# Design review: a nanobody against a PqqD family protein

The target is a PqqD family protein, or possibly one domain of it, and the binder is a 118-residue nanobody (VHH).

Target sequence: MRIKEGFTLLNVCGESIVVAEGETNIDFNNILSLSESACFLWENIKDKDFTVDTLASLLTNEYEVTYEVAKNDAQVFINHLQDMKIII

Starting nanobody: EVQLQASGGGLVQPGGSLRLSCAASGIIVSDNLMSWYRQAPGKQREVVATILKSGATFYQDSVEGRFTISRDMAKNTVYLQMNSLKPEDTAVYFCNAQVTDRLITIYWGQGTQVTVSS

Folding the sequences together gives this model.
Amino acid sequence: MRIKEGFTLLNVCGESIVVAEGETNIDFNNILSLSESACFLWENIKDKDFTVDTLASLLTNEYEVTYEVAKNDAQVFINHLQDMKIII
Amino acid sequence: EVQLQASGGGLVQPGGSLRLSCAASGIIVSDNLMSWYRQAPGKQREVVATILKSGATFYQDSVEGRFTISRDMAKNTVYLQMNSLKPEDTAVYFCNAQVTDRLITIYWGQGTQVTVSS
């Protein structure tokens, strides 16, 4: 899996959001609010191929969570990215 | 459980107005990013308006100046005021919440039909 080109993480009034950028304007058809740990995942995968296990390993290396919990959370996250058309 | 109940759709003439309501339970509307989406027959679902936790708002270009997203904290409800309605606004409208209690969880309401025709 891979994040599509043209998606950018911004901070807007203390809220971390992912938006699609065109050459001239922000495209609001793909807006996603990220938690702190979701921002961590985003920054580590935005330029590379990844799997659910990639995300789960990132979470267990950074946070105090079991691999089973991390994998479940990562799968939910991936499902939302697919639904929002952010990944290929 | 989180539930989003959208209502207020209907049939209206061009130039008319409607106000959509999204009553939320299981979440607080000011604690989460809230959006209105719409889907016309045969088209992809598209975001219409978004209100951030801070209260900052964003609109699709085609509705900016005509639509207003707002929230009522006492009623735990998000609104979409739709003015100067056009036939191209005809769609099913959906309420959406993005909850960041872990990574993210996205909730969808049931759709409410808006039909604009002469």
């Amino acid at each position: 899996m891979r994040i599509k080109e043209g998606f950018t993480l911004l901070n807007v009034c203390g809220e971390s959001i992912v938006v699609a950028e065109g050459e001239t304007n922000i495209d609001f058809n793909n807006i996603l609010s990220l938690s702190e740990s979701a921002c961590f995942l985003w920054e580590n995968i935005k330029d590379k191929d990844f799997t659910v296990d990639t995300l789960a390993s990132l979470l267990t290396n950074e946070y105090e969570v079991t691999y089973e919990v991390a994998k479940n959370d990562a799968q939910v996250f991936i499902n939302h990215l697919q639904d929002m058309k952010i990944i290929i | 459980e989180v539930q989003l109940q959208a209502s207020g759709g209907g049939l209206v003439q061009p130039g008319g107005s409607l106000r959509l309501s999204c009553a939320a339970s299981g979440i607080i509307v000011s604690d989460n990013l809230m959006s209105w989406y719409r889907q016309a027959p045969g088209k992809q679902r598209e975001v219409v308006a978004t209100i951030l936790k801070s209260g900052a708002t964003f609109y699709q270009d085609s509705v900016e100046g005509r639509f207003t997203i707002s929230r009522d904290m006492a009623k735990n409800t998000v609104y979409l005021q739709m003015n100067s309605l056009k036939p191209e606004d005809t769609a099913v409208y959906f309420c959406n919440a993005q909850v960041t209690d872990r990574l993210i969880t996205i909730y969808w309401g049931q759709g409410t039909q808006v039909t604009v025709s002469s």

Numbering runs sequentially along each chain, not by an antibody scheme. The target's site combines strand residues, including Val12, Glu15 and Asn29 to Ser33, with a loop at Leu34 and Ser35 and a helical surface that includes Ser37, Ala38, Leu41, Leu59, Asp73, Phe77, His80 and Met84. The starting nanobody meets the strands with residues from all three CDRs and the framework, and reaches the helices with CDR3.

All structures and binding changes here are computational predictions, and none is confirmed by measurement. Each candidate is made from the current lead, initially the starting nanobody, and compared with it.

## Q98F

When Q98F is applied, binding is predicted to weaken. The binder's Gln98, in CDR3, hydrogen-bonds to the backbone of target Ile31 and Ser33 and rests against Leu32. Phenylalanine has no polar group to make those bonds, which may explain the loss, although the candidate cannot be placed reliably on the target.

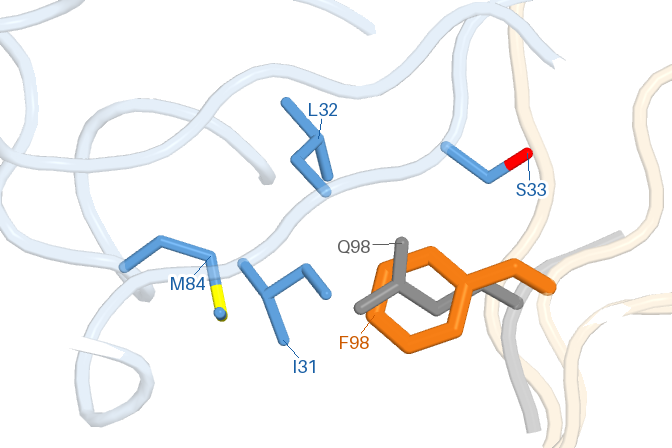
Q98F near target Ile31, Leu32, Ser33 and Met84, with the old side chain gray, the new one orange and target residues blue. Here and below, any dashes link polar atoms that lie close in one sampled model; the discussion ignores those that don't recur across predictions.

## Q98W

For Q98W, the predicted verdict is strongly destabilizing for binding. Again the modelled pose is too uncertain to interpret. Both aromatic replacements suggest that the target's exposed strand backbone suits a slim amide, able to donate and accept hydrogen bonds, better than a bulky ring. Gln98 stays.

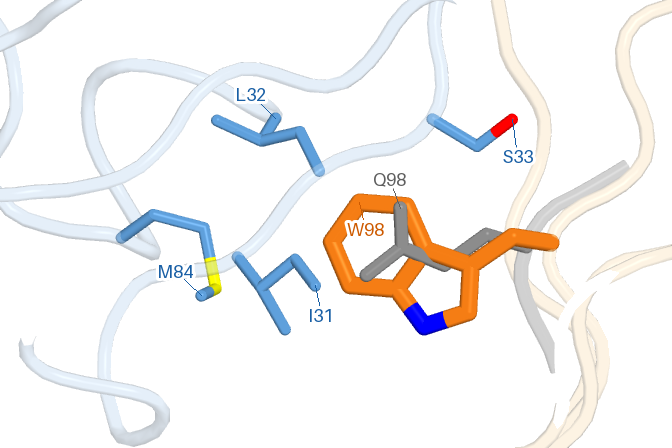
Q98W near target Ile31, Leu32, Ser33 and Met84.

## Y59R

The Y59R candidate is predicted to bind about as tightly as the current lead. The binder's Tyr59, in CDR2, only grazes target Phe28, and arginine finds no lasting partner. The position appears peripheral, and the mutation is not kept.

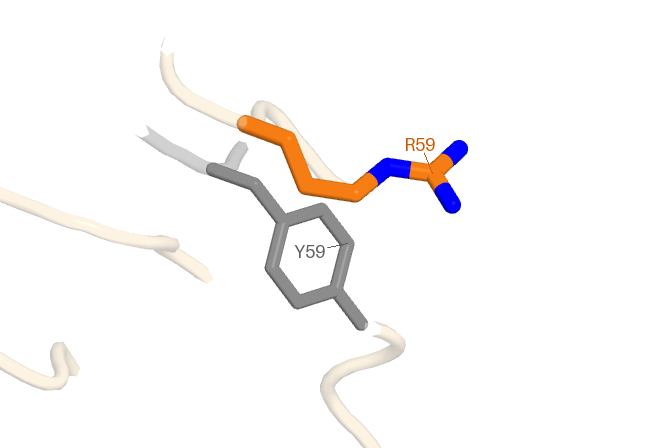
Y59R, with no target residue close enough to be drawn.

## K53R

With K53R, predicted binding stays essentially unchanged. The binder's Lys53, in CDR2, lies against target Glu15 and hydrogen-bonds to it through its own backbone. Arginine keeps both interactions and adds a salt bridge to Glu15. Competition from water may cancel the value of that charge pair, and Lys53 remains.

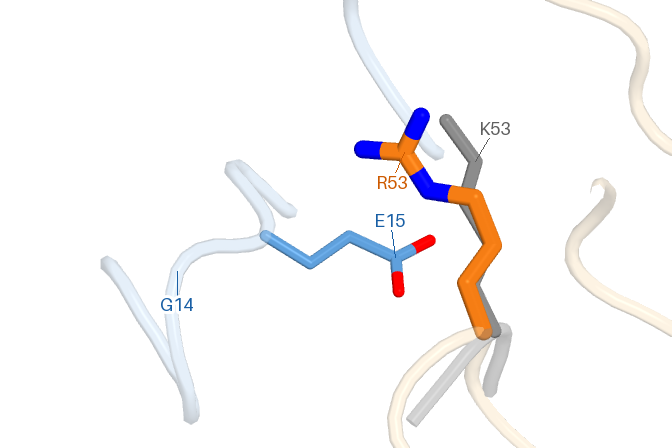
K53R beside target Gly14 and Glu15.

## T100N

T100N is computed to be neutral for binding. In CDR3, the binder's Thr100 lies along target Ser33, Leu34 and Ser35. Asparagine gains a hydrogen bond to Ser33 and still touches Ser35, but leaves Leu34. The exchange of packing for a polar bond looks even, and Thr100 is retained.

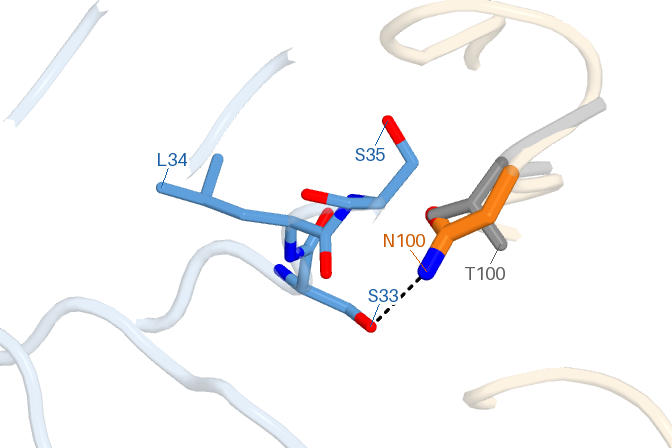
T100N beside target Ser33, Leu34 and Ser35.

## R102F

The R102F candidate is predicted to bind more tightly than the current lead. The binder's Arg102, in CDR3, forms a salt bridge with target Asp73, while its backbone hydrogen-bonds to Ser35 and Ser37. Phenylalanine keeps the backbone bonds, gives up the salt bridge and settles against Ser37, Leu59, Tyr63 and Val65.

Covering this largely hydrophobic patch is probably worth more than the charge pair. The gain comes even though binder Val47 loses target Phe28 and binder Ile104 loses target His80. This candidate becomes the current lead.

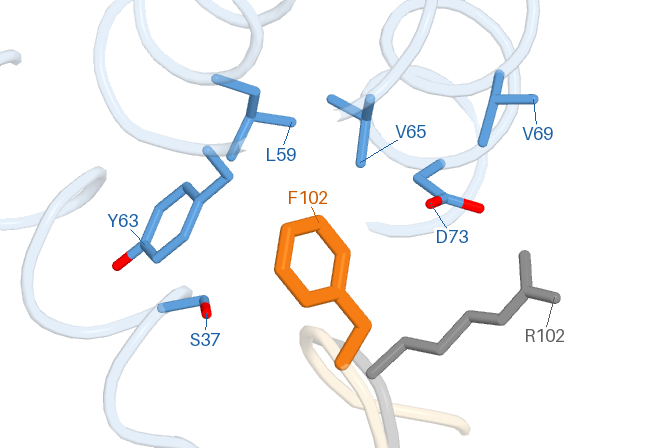
R102F among target Ser37, Leu59, Tyr63, Val65, Val69 and Asp73.

## I106L

When I106L is applied, predicted binding holds about steady. Either residue at this CDR3 position touches target His80 and Met84 and makes a backbone hydrogen bond to His80. The surface seems indifferent to where the side chain branches, and the mutation is not carried forward.

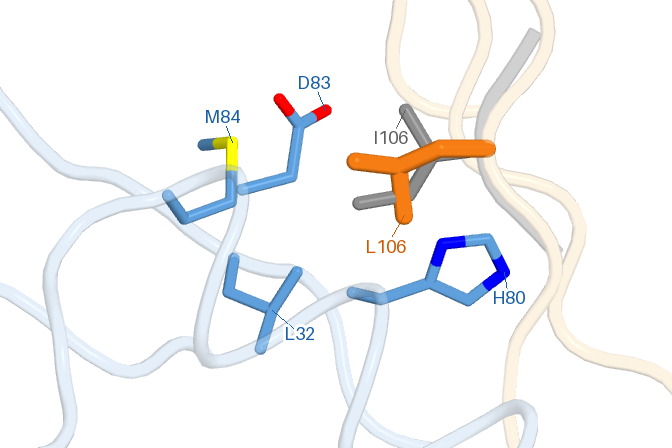
I106L near target Leu32, His80, Asp83 and Met84.

## I104T and I106V

Together, I104T and I106V are predicted to stabilize binding. The binder's Ile104, in CDR3, contacts target Leu32, Ser33 and Phe77. Threonine keeps only Phe77 as a packing partner, but its hydroxyl hydrogen-bonds to the backbone of Ser33 and Ser35. Val106 retains the interactions with target His80 and lets go of Met84.

Elsewhere, binder Arg45 gains a salt bridge to target Asp83, and binder Leu103 loses its backbone bond to target Ser35. Satisfying the target's backbone is a plausible source of the gain, but neither mutation is tested alone. Both enter the current lead.

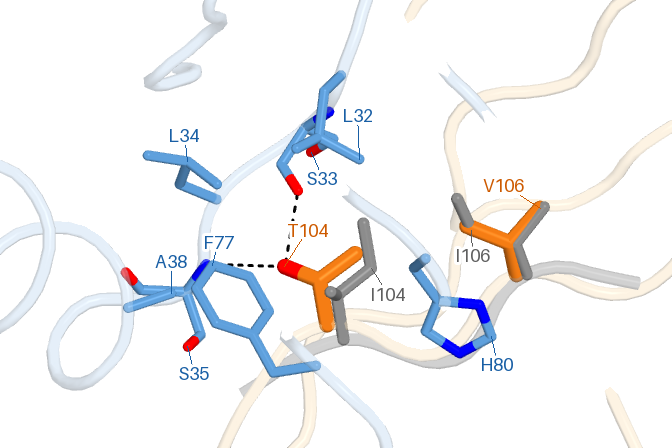
I104T and I106V with target Leu32, Ser33, Leu34, Ser35, Ala38, Phe77 and His80.

## T50A

The T50A candidate is expected to bind more tightly than the current lead. Both threonine and alanine at this CDR2 position touch target Ile31, so the differences lie around them. Binder Tyr37 gains a hydrogen bond to target Asn30, binder Val47 reaches Ile31, and binder Leu52 reaches Ile17.

The smaller side chain may let this face of the nanobody sit closer to the target's strands. Binder Phe102 loses target Val65, and binder Thr104 loses its bond to the Ser35 backbone, but the mutation is carried forward.

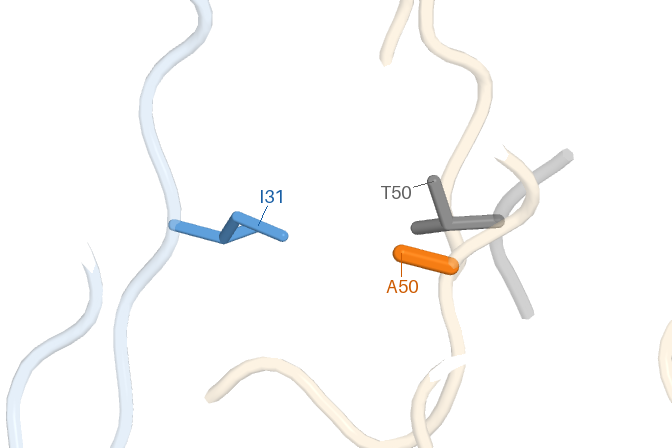
T50A beside target Ile31.

## T100N with Ala50 present

When T100N is applied to the updated lead, predicted binding is about the same. Binder Asn100 hydrogen-bonds to target Ser33 and the Ser35 backbone, again at the expense of contact with Leu34. Binder Phe102 recovers target Val65, and binder Thr104 recovers its bond to Ser35. Additional hydrogen bonds need not improve a design, since polar groups must shed water to form them. Thr100 stays.

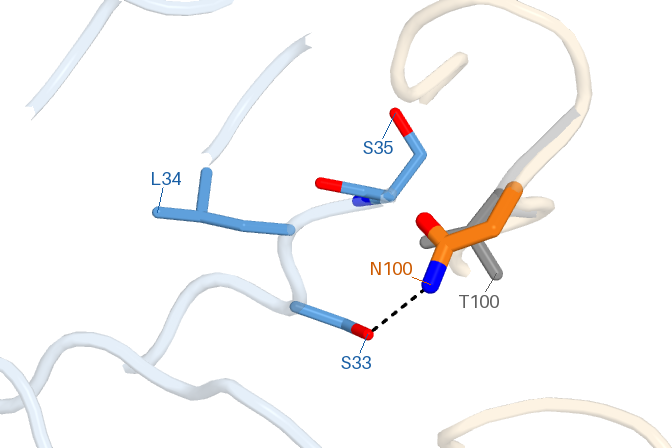
T100N with target Ser33, Leu34 and Ser35.

## T105A

For T105A, the computed effect on binding is neutral. The binder's Thr105, in CDR3, leans on target His80, and alanine does the same. The threonine's hydroxyl and methyl branch therefore seem dispensable, but removing them brings no benefit, and the current lead is unchanged.

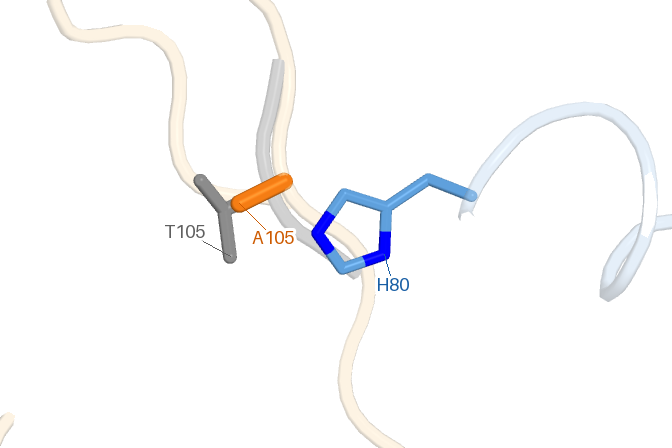
T105A beside target His80.

## N96W

The N96W candidate is predicted to bind far less tightly than the current lead. The binder's Asn96, at the base of CDR3, only brushes target Met84, whereas tryptophan presses against both Leu32 and Met84.

Some neighbors gain contacts too, but binder Gln98 loses its hydrogen bond to the target's Ile31 backbone, binder Val47 leaves Ile31, and binder Thr100 leaves Leu34. The large ring probably acts as a wedge that disturbs the fit along the strand. Asn96 stays.

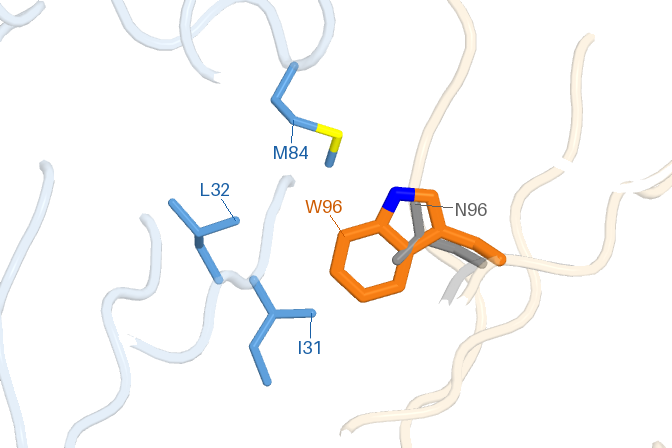
N96W near target Ile31, Leu32 and Met84.

## S54Y

With S54Y, the predicted hold on the target weakens. The binder's Ser54, in CDR2, sits against target Cys13, while tyrosine makes only glancing contact with Cys13 and Glu15. The ring apparently finds no pocket to replace the close fit of the small residue, and Ser54 is kept.

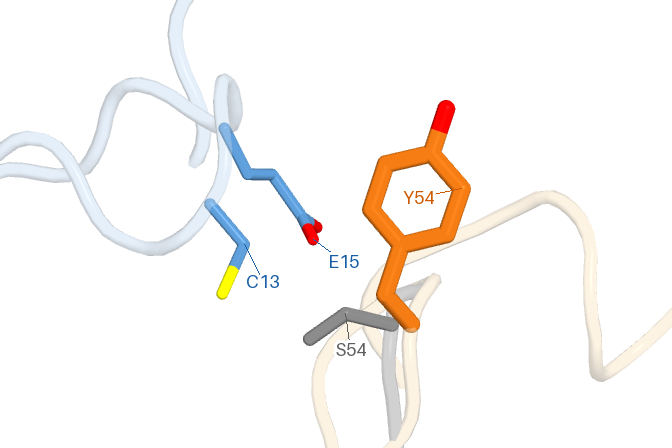
S54Y near target Cys13 and Glu15.

## T104L and T105S

Together, T104L and T105S are predicted to destabilize binding strongly. Binder Leu104 still touches target Phe77 but cannot make threonine's hydrogen bond to the Ser33 backbone, and binder Ser105 nearly loses target His80. Binder Phe58 and Leu103 gain contacts, while Val47 loses target Ile31 and Trp108 loses target Met84.

Because alanine is tolerated at position 105, suspicion falls on position 104, although this candidate cannot separate the two. Neither mutation is kept.

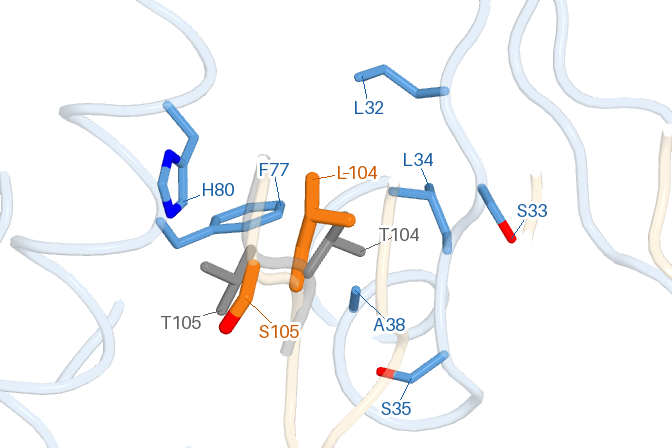
T104L and T105S with target Leu32, Ser33, Leu34, Ser35, Ala38, Phe77 and His80.

## L33R and D101Q

The candidate combining L33R and D101Q is predicted to bind far less tightly than the current lead. The binder's Leu33, in CDR1, rests on target Ile31 and Ser33, while its Asp101, in CDR3, only skims Ser35. No dependable pose emerges for the candidate. Putting a long, charged side chain against Ile31 could be costly, but the mutations are not separated, and both are dropped.

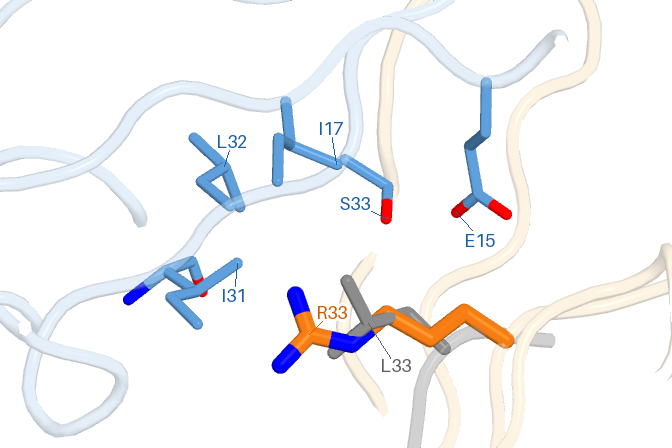
L33R near target Glu15, Ile17, Ile31, Leu32 and Ser33.

## L52G

When L52G is applied, binding is expected to weaken sharply. The binder's Leu52, in CDR2, covers target Val12, Glu15 and Ile17, whereas glycine retains just a trace of contact with Glu15. Binder Ala50 also loses target Ile31, and binder Tyr37 loses its hydrogen bond to Asn30, though CDR3 gains some packing. Leucine probably serves as a hydrophobic anchor on the strands, and it stays.

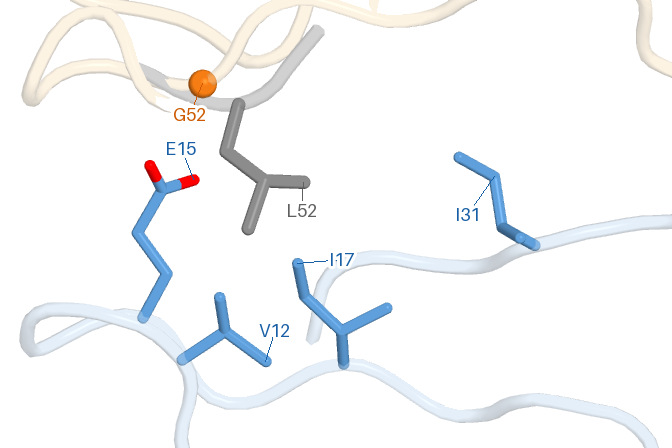
L52G near target Val12, Glu15, Ile17 and Ile31.

## L33I

L33I is computed to be destabilizing for binding. Isoleucine at this CDR1 position touches target Ile31 and Ser33 just as leucine does, so the contacts do not explain the result. Branching nearer the backbone may fit less well, and Leu33 is retained.

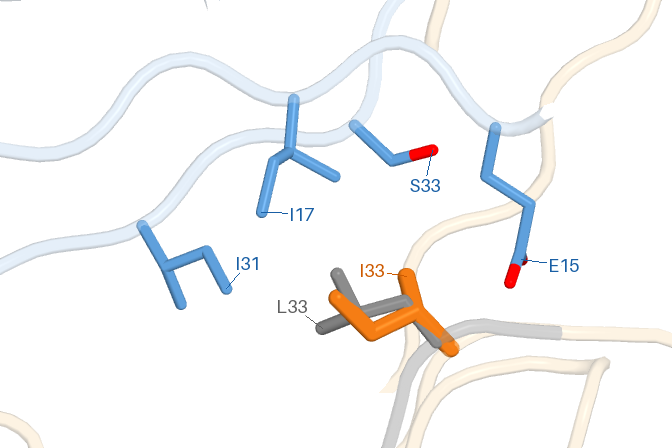
L33I near target Glu15, Ile17, Ile31 and Ser33.

## T104S

The T104S candidate is predicted to bind far less tightly than the current lead. Binder Ser104 keeps the hydrogen bond to the target's Ser33 backbone and the contact with Phe77, so the contacts alone do not account for the drop. Threonine's extra methyl group may fill space and steady the hydroxyl. Among the residues tried here, only threonine combines a hydroxyl with the branching of the original isoleucine, and it stays.

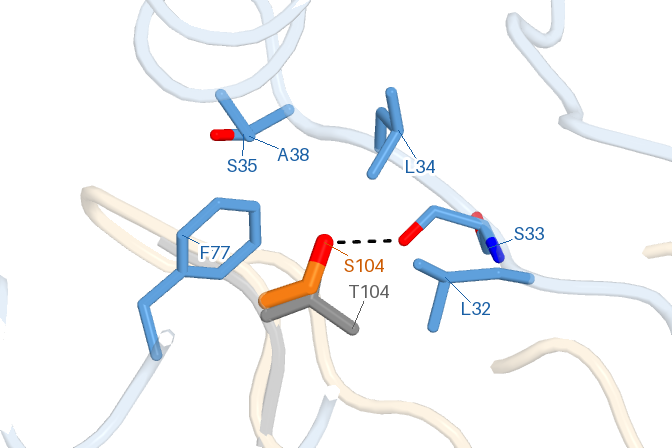
T104S among target Leu32, Ser33, Leu34, Ser35, Ala38 and Phe77.

## T100P and L103Y

When T100P and L103Y are applied, predicted binding falls steeply. The binder's Leu103, in CDR3, nestles among target Ser37, Ala38, Leu41, Asp73 and Phe77, while tyrosine touches only Val76. Binder Pro100 keeps target Ser35 but loses Ser33 and Leu34.

The loop's contacts rearrange, with binder Phe102 trading target Tyr63 for Asp73 and binder Thr104 leaving Phe77. Tyrosine may be too large for the pocket, proline may distort the loop, or both. Neither is kept.

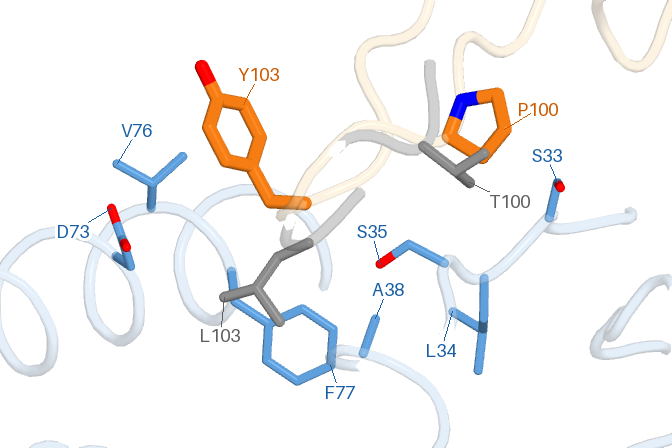
T100P and L103Y with target Ser33, Leu34, Ser35, Ala38, Asp73, Val76 and Phe77.

## The final design

The best design overall carries T50A, R102F, I104T and I106V. It is predicted to bind far better than the starting nanobody, and its interface is modelled with confidence.

Final sequence: EVQLQASGGGLVQPGGSLRLSCAASGIIVSDNLMSWYRQAPGKQREVVAAILKSGATFYQDSVEGRFTISRDMAKNTVYLQMNSLKPEDTAVYFCNAQVTDFLTTVYWGQGTQVTVSS

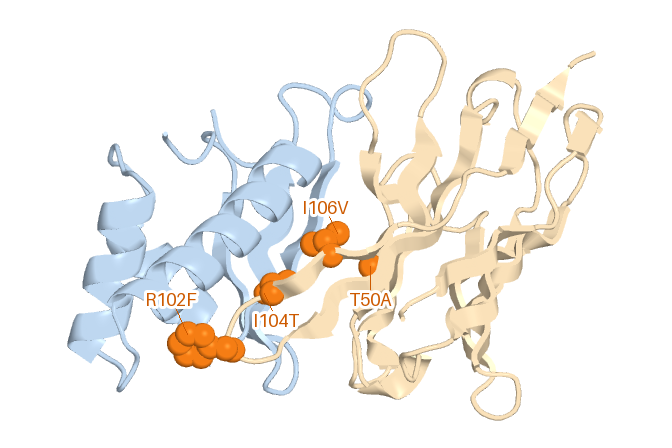
The whole final complex, with the target pale blue, the binder pale orange and the side chains that differ from the start as orange spheres.

## What this target wants from a binder

On the helical side, the predictions favor hydrophobic side chains in CDR3: phenylalanine at binder position 102 against target Leu59 and Tyr63, and leucine at 103 beside Ala38, Leu41 and Phe77. Along the target's exposed backbone, they favor compact hydrogen-bonding residues, with Gln98 meeting Ile31 and Ser33, and Thr104 meeting Ser33 while also touching Phe77.

Over the strands, the preferred binder residues are leucine at 52 for target Val12 and Ile17, leucine at 33 and a small alanine at 50 for Ile31, and serine at 54 for Cys13. Binder positions 53, 59, 100, 105 and 106 tolerate some substitution, but the extra salt bridge at 53 and hydrogen bonds at 100 bring no predicted gain.

The predictions argue against aromatic bulk at binder positions 54, 96 and 98, against trimming Leu52 or Thr104, and against isoleucine at 33. Arg33, Gln101, Pro100, Tyr103, Leu104 and Ser105 appear only in paired mutations that fare badly, so they warrant caution without individual blame. Overall, the predictions favor side chains that match the local shape and leave the hydrogen bonds along the target's strand intact.